# Fitting a nanobody to a phage XkdN-like protein

A surface that mixes oily and polar groups poses a double problem: a binder must shield the hydrocarbon from water while leaving the polar groups with hydrogen-bond partners. This site on the phage XkdN-like protein from Peptoniphilus is such a surface, assembled from helices, strands and a loop. All structures and binding effects described here were computed, not measured.

Target sequence: MEKNLNYFMPEVAKGKRENFEIVVSDRFVDEDGNPVAWTFRLLSAKEIDDLKNAAIVKKNKSLLKVDTKKLIVDTISETIIYPNLKSEELQNAYGAMNISELLDKMLEGREYERFTDKLMKAQGFMDDPDVIIGDAKN

Starting nanobody: EVQLVESGGGLVQPGRSLTLSCAASGFTLSYYLMGWYRQAPGKQRELVAAITSSLIIYADSVKGRFTISRDNAKNSIYLQMNSLRPEDTALYYCAAIRFVPNSRIYWGQGTQVTVSS

Folding the sequences together gives this model.
Amino acid sequence: MEKNLNYFMPEVAKGKRENFEIVVSDRFVDEDGNPVAWTFRLLSAKEIDDLKNAAIVKKNKSLLKVDTKKLIVDTISETIIYPNLKSEELQNAYGAMNISELLDKMLEGREYERFTDKLMKAQGFMDDPDVIIGDAKN
Amino acid sequence: EVQLVESGGGLVQPGRSLTLSCAASGFTLSYYLMGWYRQAPGKQRELVAAITSSLIIYADSVKGRFTISRDNAKNSIYLQMNSLRPEDTALYYCAAIRFVPNSRIYWGQGTQVTVSS
């Protein structure tokens, strides 16, 4: 006897989480002095795969590597909702020609490293918490 | 900890086939760029084939003859090597690369494939 599928129908299922926020830097504050969070959309499993695959490059024609700078910048570009890092006005204010340059000029190095680590974890590029995995960095 | 254990190497005549296996432990294969590399005496280690959840890459020298595959249930990858040539003689390594900052390549100890009359 085939089990009933009604619980899994889109009109019955609870809505998926679609967005999340990160306070990227305390230097960007609203009128009340509160840090303004940045908003990102969640990636689908297919989108994650596409970003990963696009980051694979050859080193010395003999070895593969992952271009992690490209992976991170592409992930930011595909997911940023607010602020609009693609805004010509914002890029011009910092003298930047693209998102990567803009981020270099907007953020301190420590802010960038902390932010991108949080973003990649939130998007699911890191280990699944339900799976026990030995990590070489331990 | 990450461990990769290759098996299936051996001595075979030209034109024959072999299947290599790589069993992974300490990680889930689907999070990694997995691959087979080989190193012949006096030569640099070179890519043979690589696989992700959605992408397969082959070196030009093996395309059409070798097939990489993955079995997530066994946490293993395989290399089917058909129409073997003496030039395929090498120590074959399984490798894994994470999609994280400062990733490095994790290597197995290798399995020897010798193609000789």

Residues are numbered sequentially along each chain, without an antibody numbering scheme. In the starting model, the nanobody's second binding loop, CDR2, met the target's helical Asp49 and Asn53. Framework residues and CDR1 lay against the target's strands, while CDR3 reached target Lys52, Ile56, Val66 and Met126. Each mutant was made from, and compared with, the best design so far, called the parent.

## 1. Position 53

Asparagine in place of the nanobody's Ser53 was predicted to strengthen binding, and this mutant became the parent. The serine, in CDR2, had formed a hydrogen bond with target Asp49, whereas the asparagine only brushed it. An amide can donate a hydrogen bond to a carboxylate, but the contacts at this stage did not explain the gain.

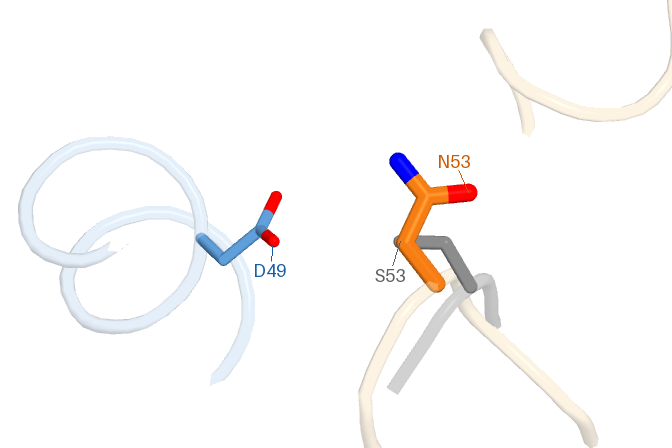
Asparagine (orange) in place of Ser53 (gray), with target Asp49 (blue). Dashes in these pictures mark polar contacts in a single prediction; the description keeps to bonds found in a majority of the models.

## 2. Positions 26 and 33

With isoleucine in place of Gly26 and phenylalanine in place of Leu33, predicted binding weakened sharply, and both changes were dropped. In CDR1, Leu33 had rested on target Ile56 and Leu64, while Gly26 grazed target Val131. The mutant could not be placed reliably on the target. A bulky ring may have crowded the strands, although neither change was tested alone.

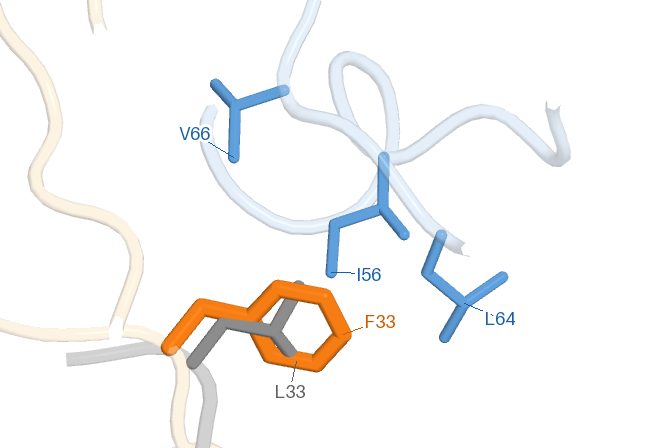
Phenylalanine in place of Leu33, with target Ile56, Leu64 and Val66.

## 3. Positions 26 and 98

Asparagine in place of Gly26, combined with leucine in place of Arg98, was predicted to weaken binding, so the parent stayed. Position 26 lost its faint contact with target Val131, and leucine skimmed target Val66 just as arginine had. These small differences offered no clear explanation.

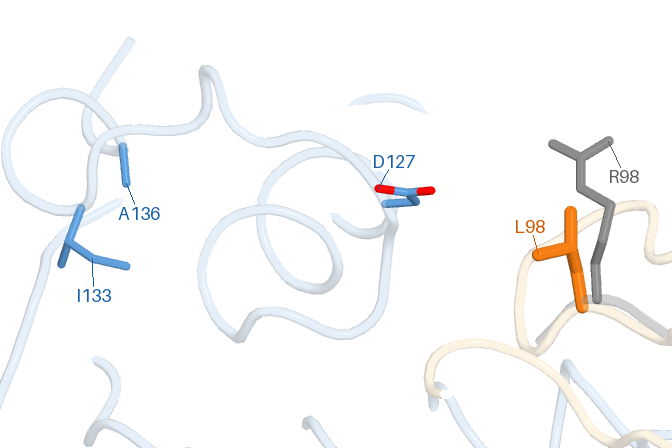
Leucine in place of Arg98, with target Asp127, Ile133 and Ala136.

## 4. Positions 31 and 55

This mutant carried arginine in place of Tyr31 and isoleucine in place of Leu55. Computed binding weakened, and it was set aside. Tyr31 had lain against the target loop at Met126, Asp127 and Asp128; arginine made only glancing contacts with target Lys52, Gly124, Met126 and Asp128. Isoleucine preserved the packing on target Asn53, making loss of the ring the likelier cause. A positive charge near aspartates need not repay the loss of a broad packing surface.

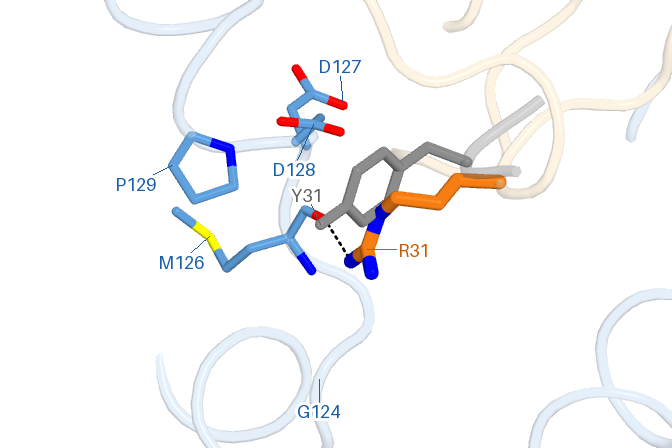
Arginine in place of Tyr31, with target Gly124, Met126, Asp127 and Asp128.

## 5. Positions 32 and 100

Asparagine in place of Tyr32 and leucine in place of Val100 together strengthened predicted binding, and both were carried forward. In the parent, Val100 had only grazed target Thr68. Leucine, longer by one carbon, nestled among target Leu71, Ile72, Met120, Phe125 and Met126. Elsewhere in CDR3, Phe99 gained a backbone hydrogen bond to target Thr68, and Ser103 packed against target Val66 and hydrogen-bonded to its backbone.

Position 32 merely lost a marginal contact with target Val131. Burial of leucine in the hydrophobic cluster was therefore the plausible source of the gain, though the pairing left this unproven.

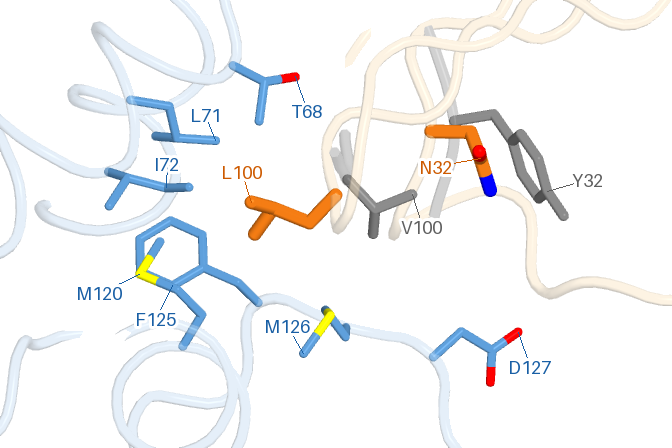
Leucine in place of Val100 and asparagine in place of Tyr32, with target Leu71, Ile72, Met120, Phe125 and Met126.

## 6. Positions 98 and 105

Threonine in place of both Arg98 and Ile105 was predicted to strengthen binding, giving a new parent. Position 98 still made only light contact with target Val66, and position 105 had no consistent partner before or after. The contacts did not account for the result; an effect on the shape of CDR3 was one possibility.

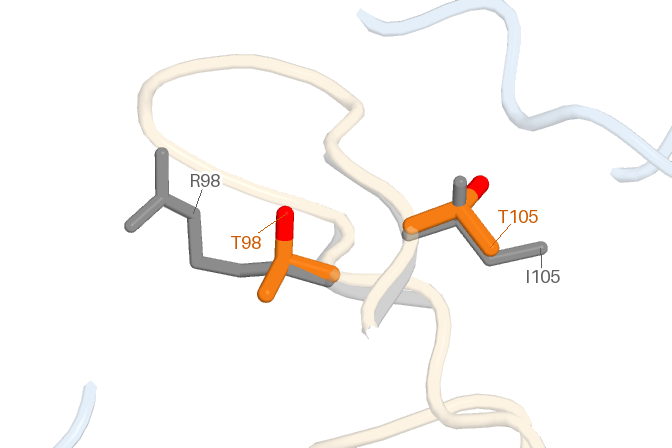
Threonine in place of both Arg98 and Ile105, with no target residue near enough to draw.

## 7. Position 54

Threonine in place of Ser54 left predicted binding about the same and was not adopted. Both side chains carry a hydroxyl, and both residues hydrogen-bonded to target Asn53. Threonine, with its extra methyl group, also leaned on target Asp49, to no evident benefit.

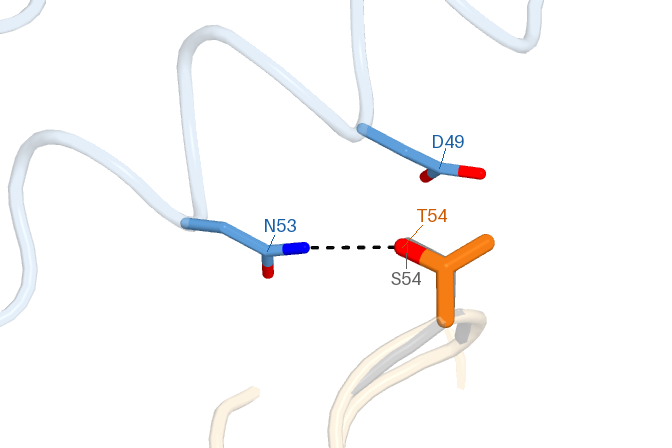
Threonine in place of Ser54, with target Asp49 and Asn53.

## 8. Positions 98 and 99

Putting tryptophan in place of Thr98 and glutamine in place of Phe99 greatly weakened modelled binding, and the parent was retained. Phe99 had sat among target Lys52, Ile56, Val66 and Leu71. Glutamine kept these partners except Ile56 and added a hydrogen bond to the Lys52 backbone, while tryptophan found no stable contact. Target Val66 also lost its packing with nanobody Ile97 and its hydrogen bond with nanobody Ser103. A polar amide probably suited these oily surroundings poorly, but the tryptophan may also have disturbed the loop.

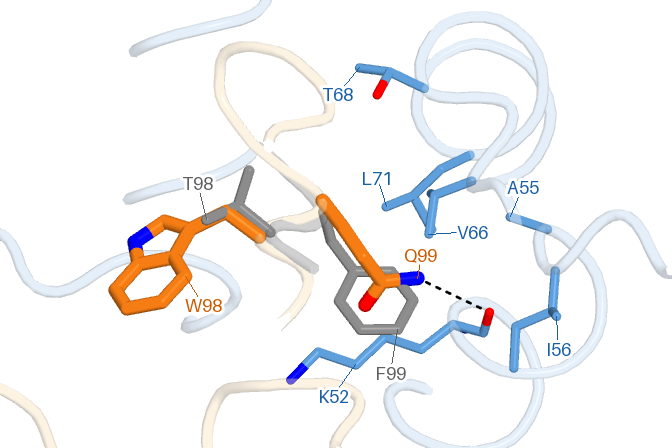
Glutamine in place of Phe99 and tryptophan in place of Thr98, with target Lys52, Ile56, Val66 and Leu71.

## 9. Positions 50 and 99

Leucine in place of both Ala50 and Phe99 was predicted to weaken binding severely, and neither change was kept. Leu50 pressed on target Leu64, which alanine had scarcely reached, and Leu99 lacked the ring's contact with target Ile56. The whole nanobody shifted: its Leu33 and Ile97 came away from target Leu64, and its Tyr37 from target Leu63. Added bulk at position 50 may have levered it off the strand, but that effect could not be separated from loss of the ring.

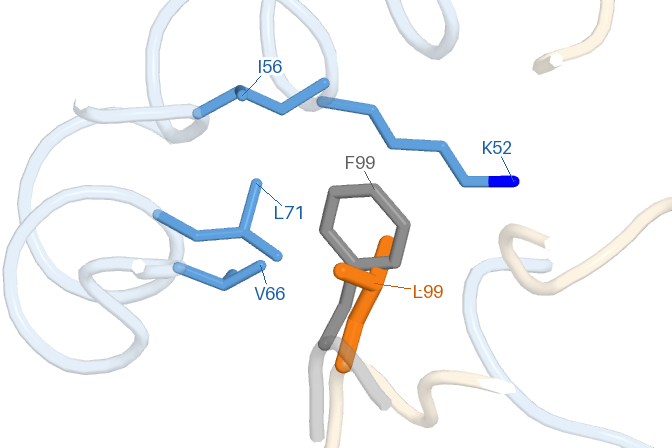
Leucine in place of Phe99, with target Lys52, Ile56, Val66 and Leu71.

## 10. Positions 26 and 99

Valine in place of Gly26 and tyrosine in place of Phe99 made little difference to predicted binding, so the parent stood. Position 26 had no lasting target contact in either design. Tyrosine retained packing on target Lys52, Val66 and Leu71 and the backbone hydrogen bond to target Thr68. It lost target Ile56 without apparent cost, suggesting that an aromatic ring mattered more than that particular contact.

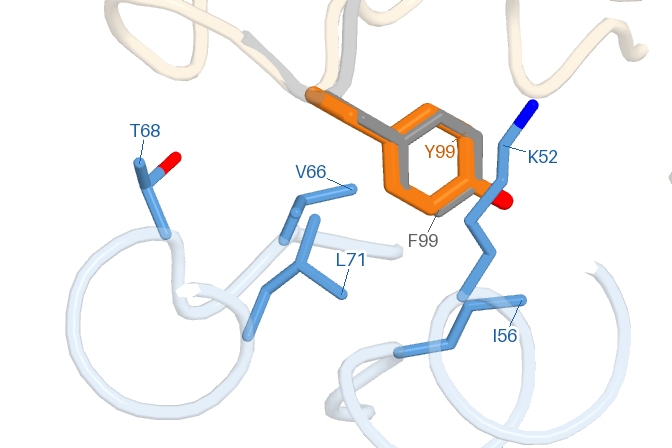
Tyrosine in place of Phe99, with target Lys52, Ile56, Val66, Thr68 and Leu71.

## 11. Position 54

With asparagine in place of Ser54, computed binding was essentially unchanged, and serine stayed. The new residue kept the hydrogen bond to target Asn53, added another to target Asp50 and rested against target Asp49. Meanwhile, nanobody Tyr31 lost its packing on target Phe125. The effects may have cancelled, and exposed hydrogen bonds often yield little because they replace bonds to water.

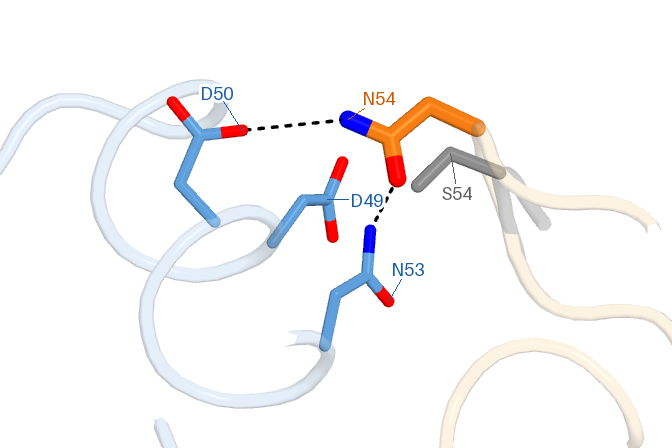
Asparagine in place of Ser54, with target Asp49, Asp50 and Asn53.

## 12. Position 27

Leucine in place of Phe27 had no clear effect on predicted binding and was not carried forward. Neither side chain engaged the target consistently, so removing this CDR1 ring presumably cost the interface little.

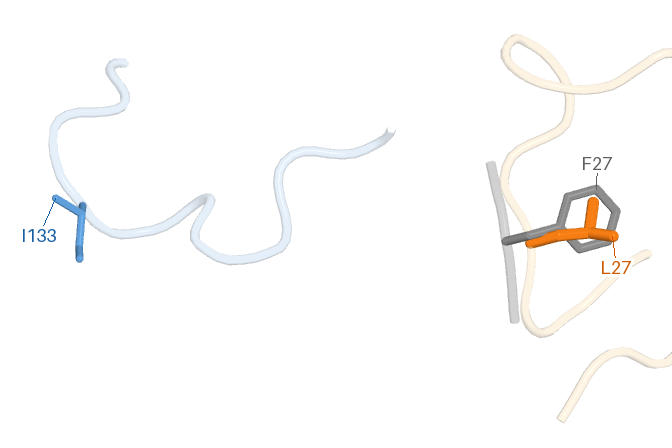
Leucine in place of Phe27, with target Ile133.

## 13. Positions 54 and 104

A mutant with threonine in place of Ser54 and glutamate in place of Arg104 was predicted to bind much like the parent, which was kept. Threonine again touched target Asp49 and hydrogen-bonded to target Asn53. Position 104 had no regular target partner, which probably explained why reversing its charge was tolerated.

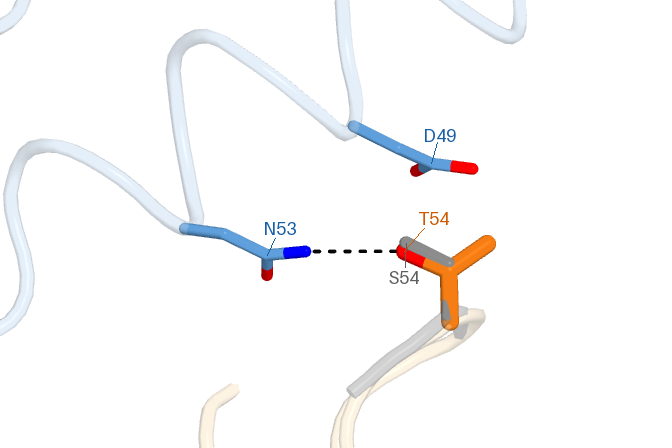
Threonine in place of Ser54, with target Asp49 and Asn53.

## 14. Position 99

Alanine in place of Phe99 was predicted to weaken binding greatly and was discarded. Alanine kept contact with target Val66 and the backbone hydrogen bond to target Thr68, but fell short of target Lys52, Ile56 and Leu71. Nanobody Ile97 also lost its packing on target Leu64 and Val66, as did nanobody Tyr31 on target Met126. A hydrogen bond gained between nanobody Tyr37 and the backbone of target Leu64 did not compensate. This single change suggested that the ring both filled space and steadied neighbouring contacts.

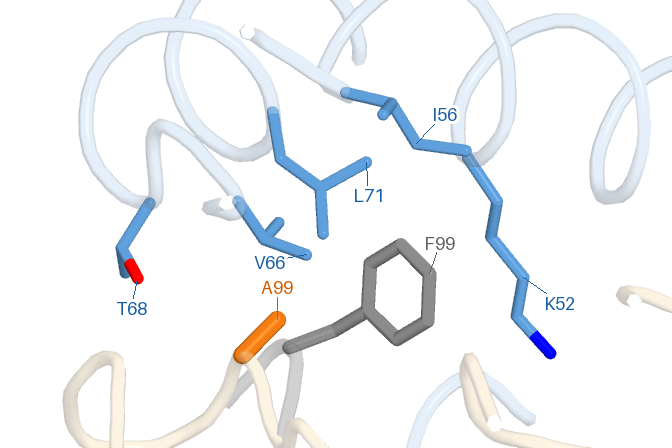
Alanine in place of Phe99, with target Lys52, Ile56, Val66, Thr68 and Leu71.

## 15. Positions 27 and 102

Isoleucine in place of Phe27, alongside leucine in place of Asn102, left modelled binding roughly level, and neither was adopted. Position 27 still lacked a steady partner, and position 102 still only brushed target Thr68. A hydrophobic side chain at this fringe apparently had little to bury itself against.

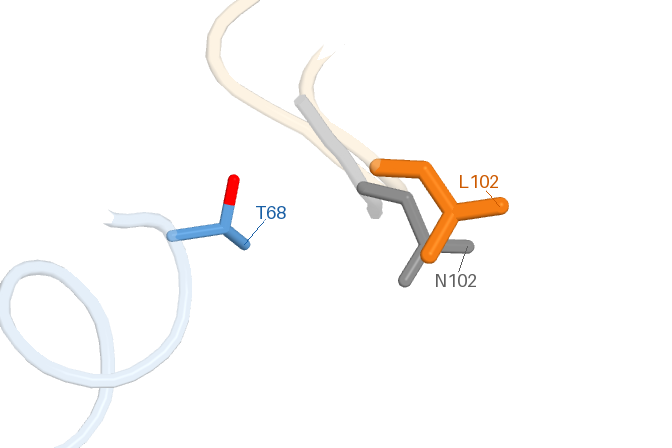
Leucine in place of Asn102, with target Thr68.

## 16. Position 99

With isoleucine in place of Phe99, predicted binding was far weaker, so phenylalanine remained. Isoleucine held on to target Val66 and the backbone hydrogen bond to target Thr68 but missed target Lys52, Ile56 and Leu71. Although nanobody Ile57 gained packing on target Leu64, nanobody Leu33 lost target Ile56, and nanobody Ser103 lost its hydrogen bond to target Val66. Hydrophobicity alone seemed insufficient: a branched chain lacks the reach and flat face of a ring.

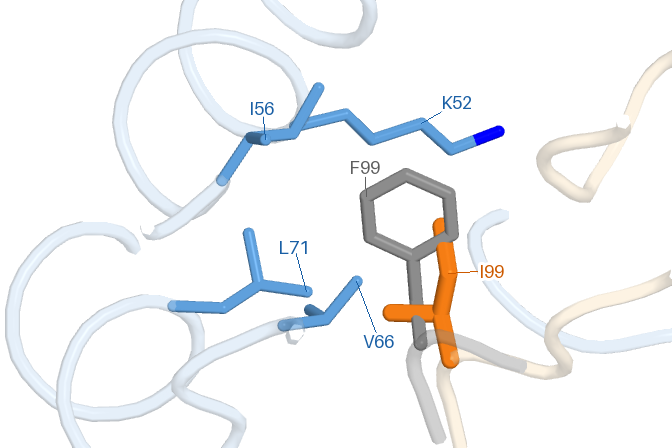
Isoleucine in place of Phe99, with target Lys52, Ile56, Val66 and Leu71.

## 17. Position 29

Isoleucine in place of Leu29 was about neutral for predicted binding, leaving the parent as it was. Neither isomer made a persistent target contact. Nanobody Ser54 picked up packing on target Asp49, again a contact with no discernible reward.

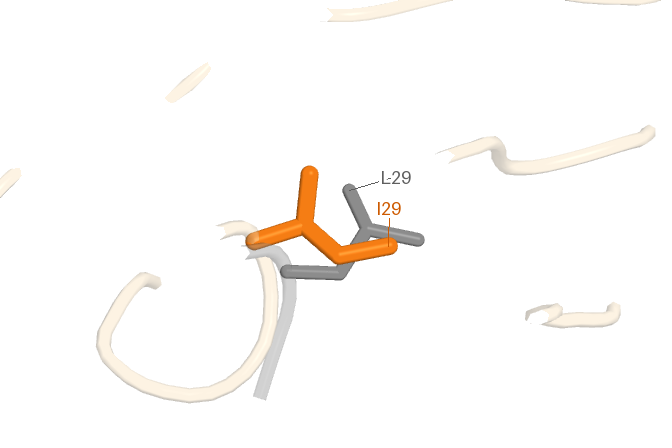
Isoleucine in place of Leu29, with no target residue near enough to draw.

## 18. Positions 97 and 98

Phenylalanine in place of Ile97 and leucine in place of Thr98 sharply weakened computed binding, and both were rejected. Ile97 had fitted against target Leu64 and Val66, which the larger ring only skimmed; position 98 remained marginal. Nanobody Tyr37 gained a hydrogen bond to the backbone of target Leu64, but nanobody Tyr31 and Ser103 lost packing on target Phe125 and Val66, respectively. The ring probably fitted poorly, though leucine at 98, also present in mutant 3, may have contributed.

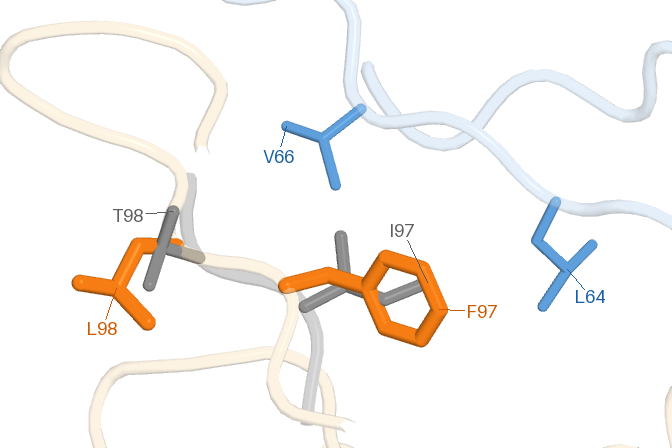
Phenylalanine in place of Ile97 and leucine in place of Thr98, with target Leu64 and Val66.

## The resulting design

Mutant 6 was the best overall and was predicted to bind far more strongly than the starting nanobody. It carried asparagine in place of Tyr32 and Ser53, threonine in place of Arg98 and Ile105, and leucine in place of Val100.

Final sequence: EVQLVESGGGLVQPGRSLTLSCAASGFTLSYNLMGWYRQAPGKQRELVAAITNSLIIYADSVKGRFTISRDNAKNSIYLQMNSLRPEDTALYYCAAITFLPNSRTYWGQGTQVTVSS

Its interface was modelled with confidence. Here nanobody Asn53 did hydrogen-bond to target Asp49, a contact not evident when that change was introduced.

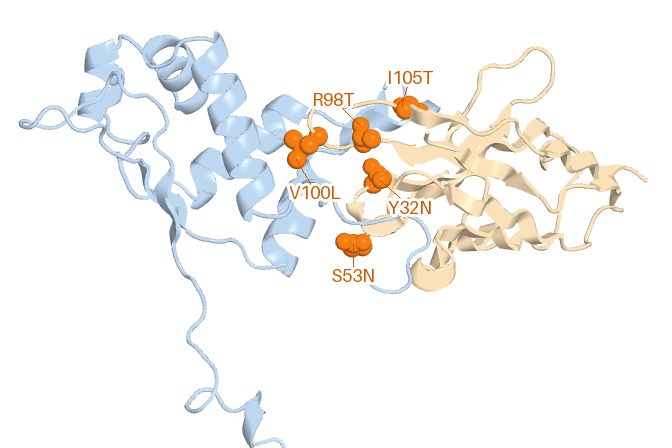
The final complex, with the target pale blue, the nanobody pale orange and the side chains that differ from the start as orange spheres.

## What this target wants from a binder

The predictions favored a closely fitted hydrophobic core in CDR3: isoleucine at 97 against target Leu64 and Val66, phenylalanine or tyrosine at 99 against target Lys52, Val66 and Leu71, and leucine at 100 in the cluster around target Ile72, Met120 and Phe125. The evidence was firmest at 99, where single changes isolated the effect.

Around that core, the favored design kept Tyr31 on the target's loop, and Leu33, Tyr37, Leu47 and Ser103 along its strands. Small polar residues at nanobody positions 52 to 54 supplied hydrogen bonds to target Asp49 and Asn53, with serine, threonine and asparagine serving about equally at 54. Nanobody positions 27, 29, 102 and 104 tolerated the changes tried.

Above all, the predictions argued against a nonaromatic residue at nanobody position 99. Less certainly, because the changes came in pairs, they disfavored extra bulk at 33, 50 and 97, arginine at 31, and large hydrophobic residues at 98, where the best design had threonine.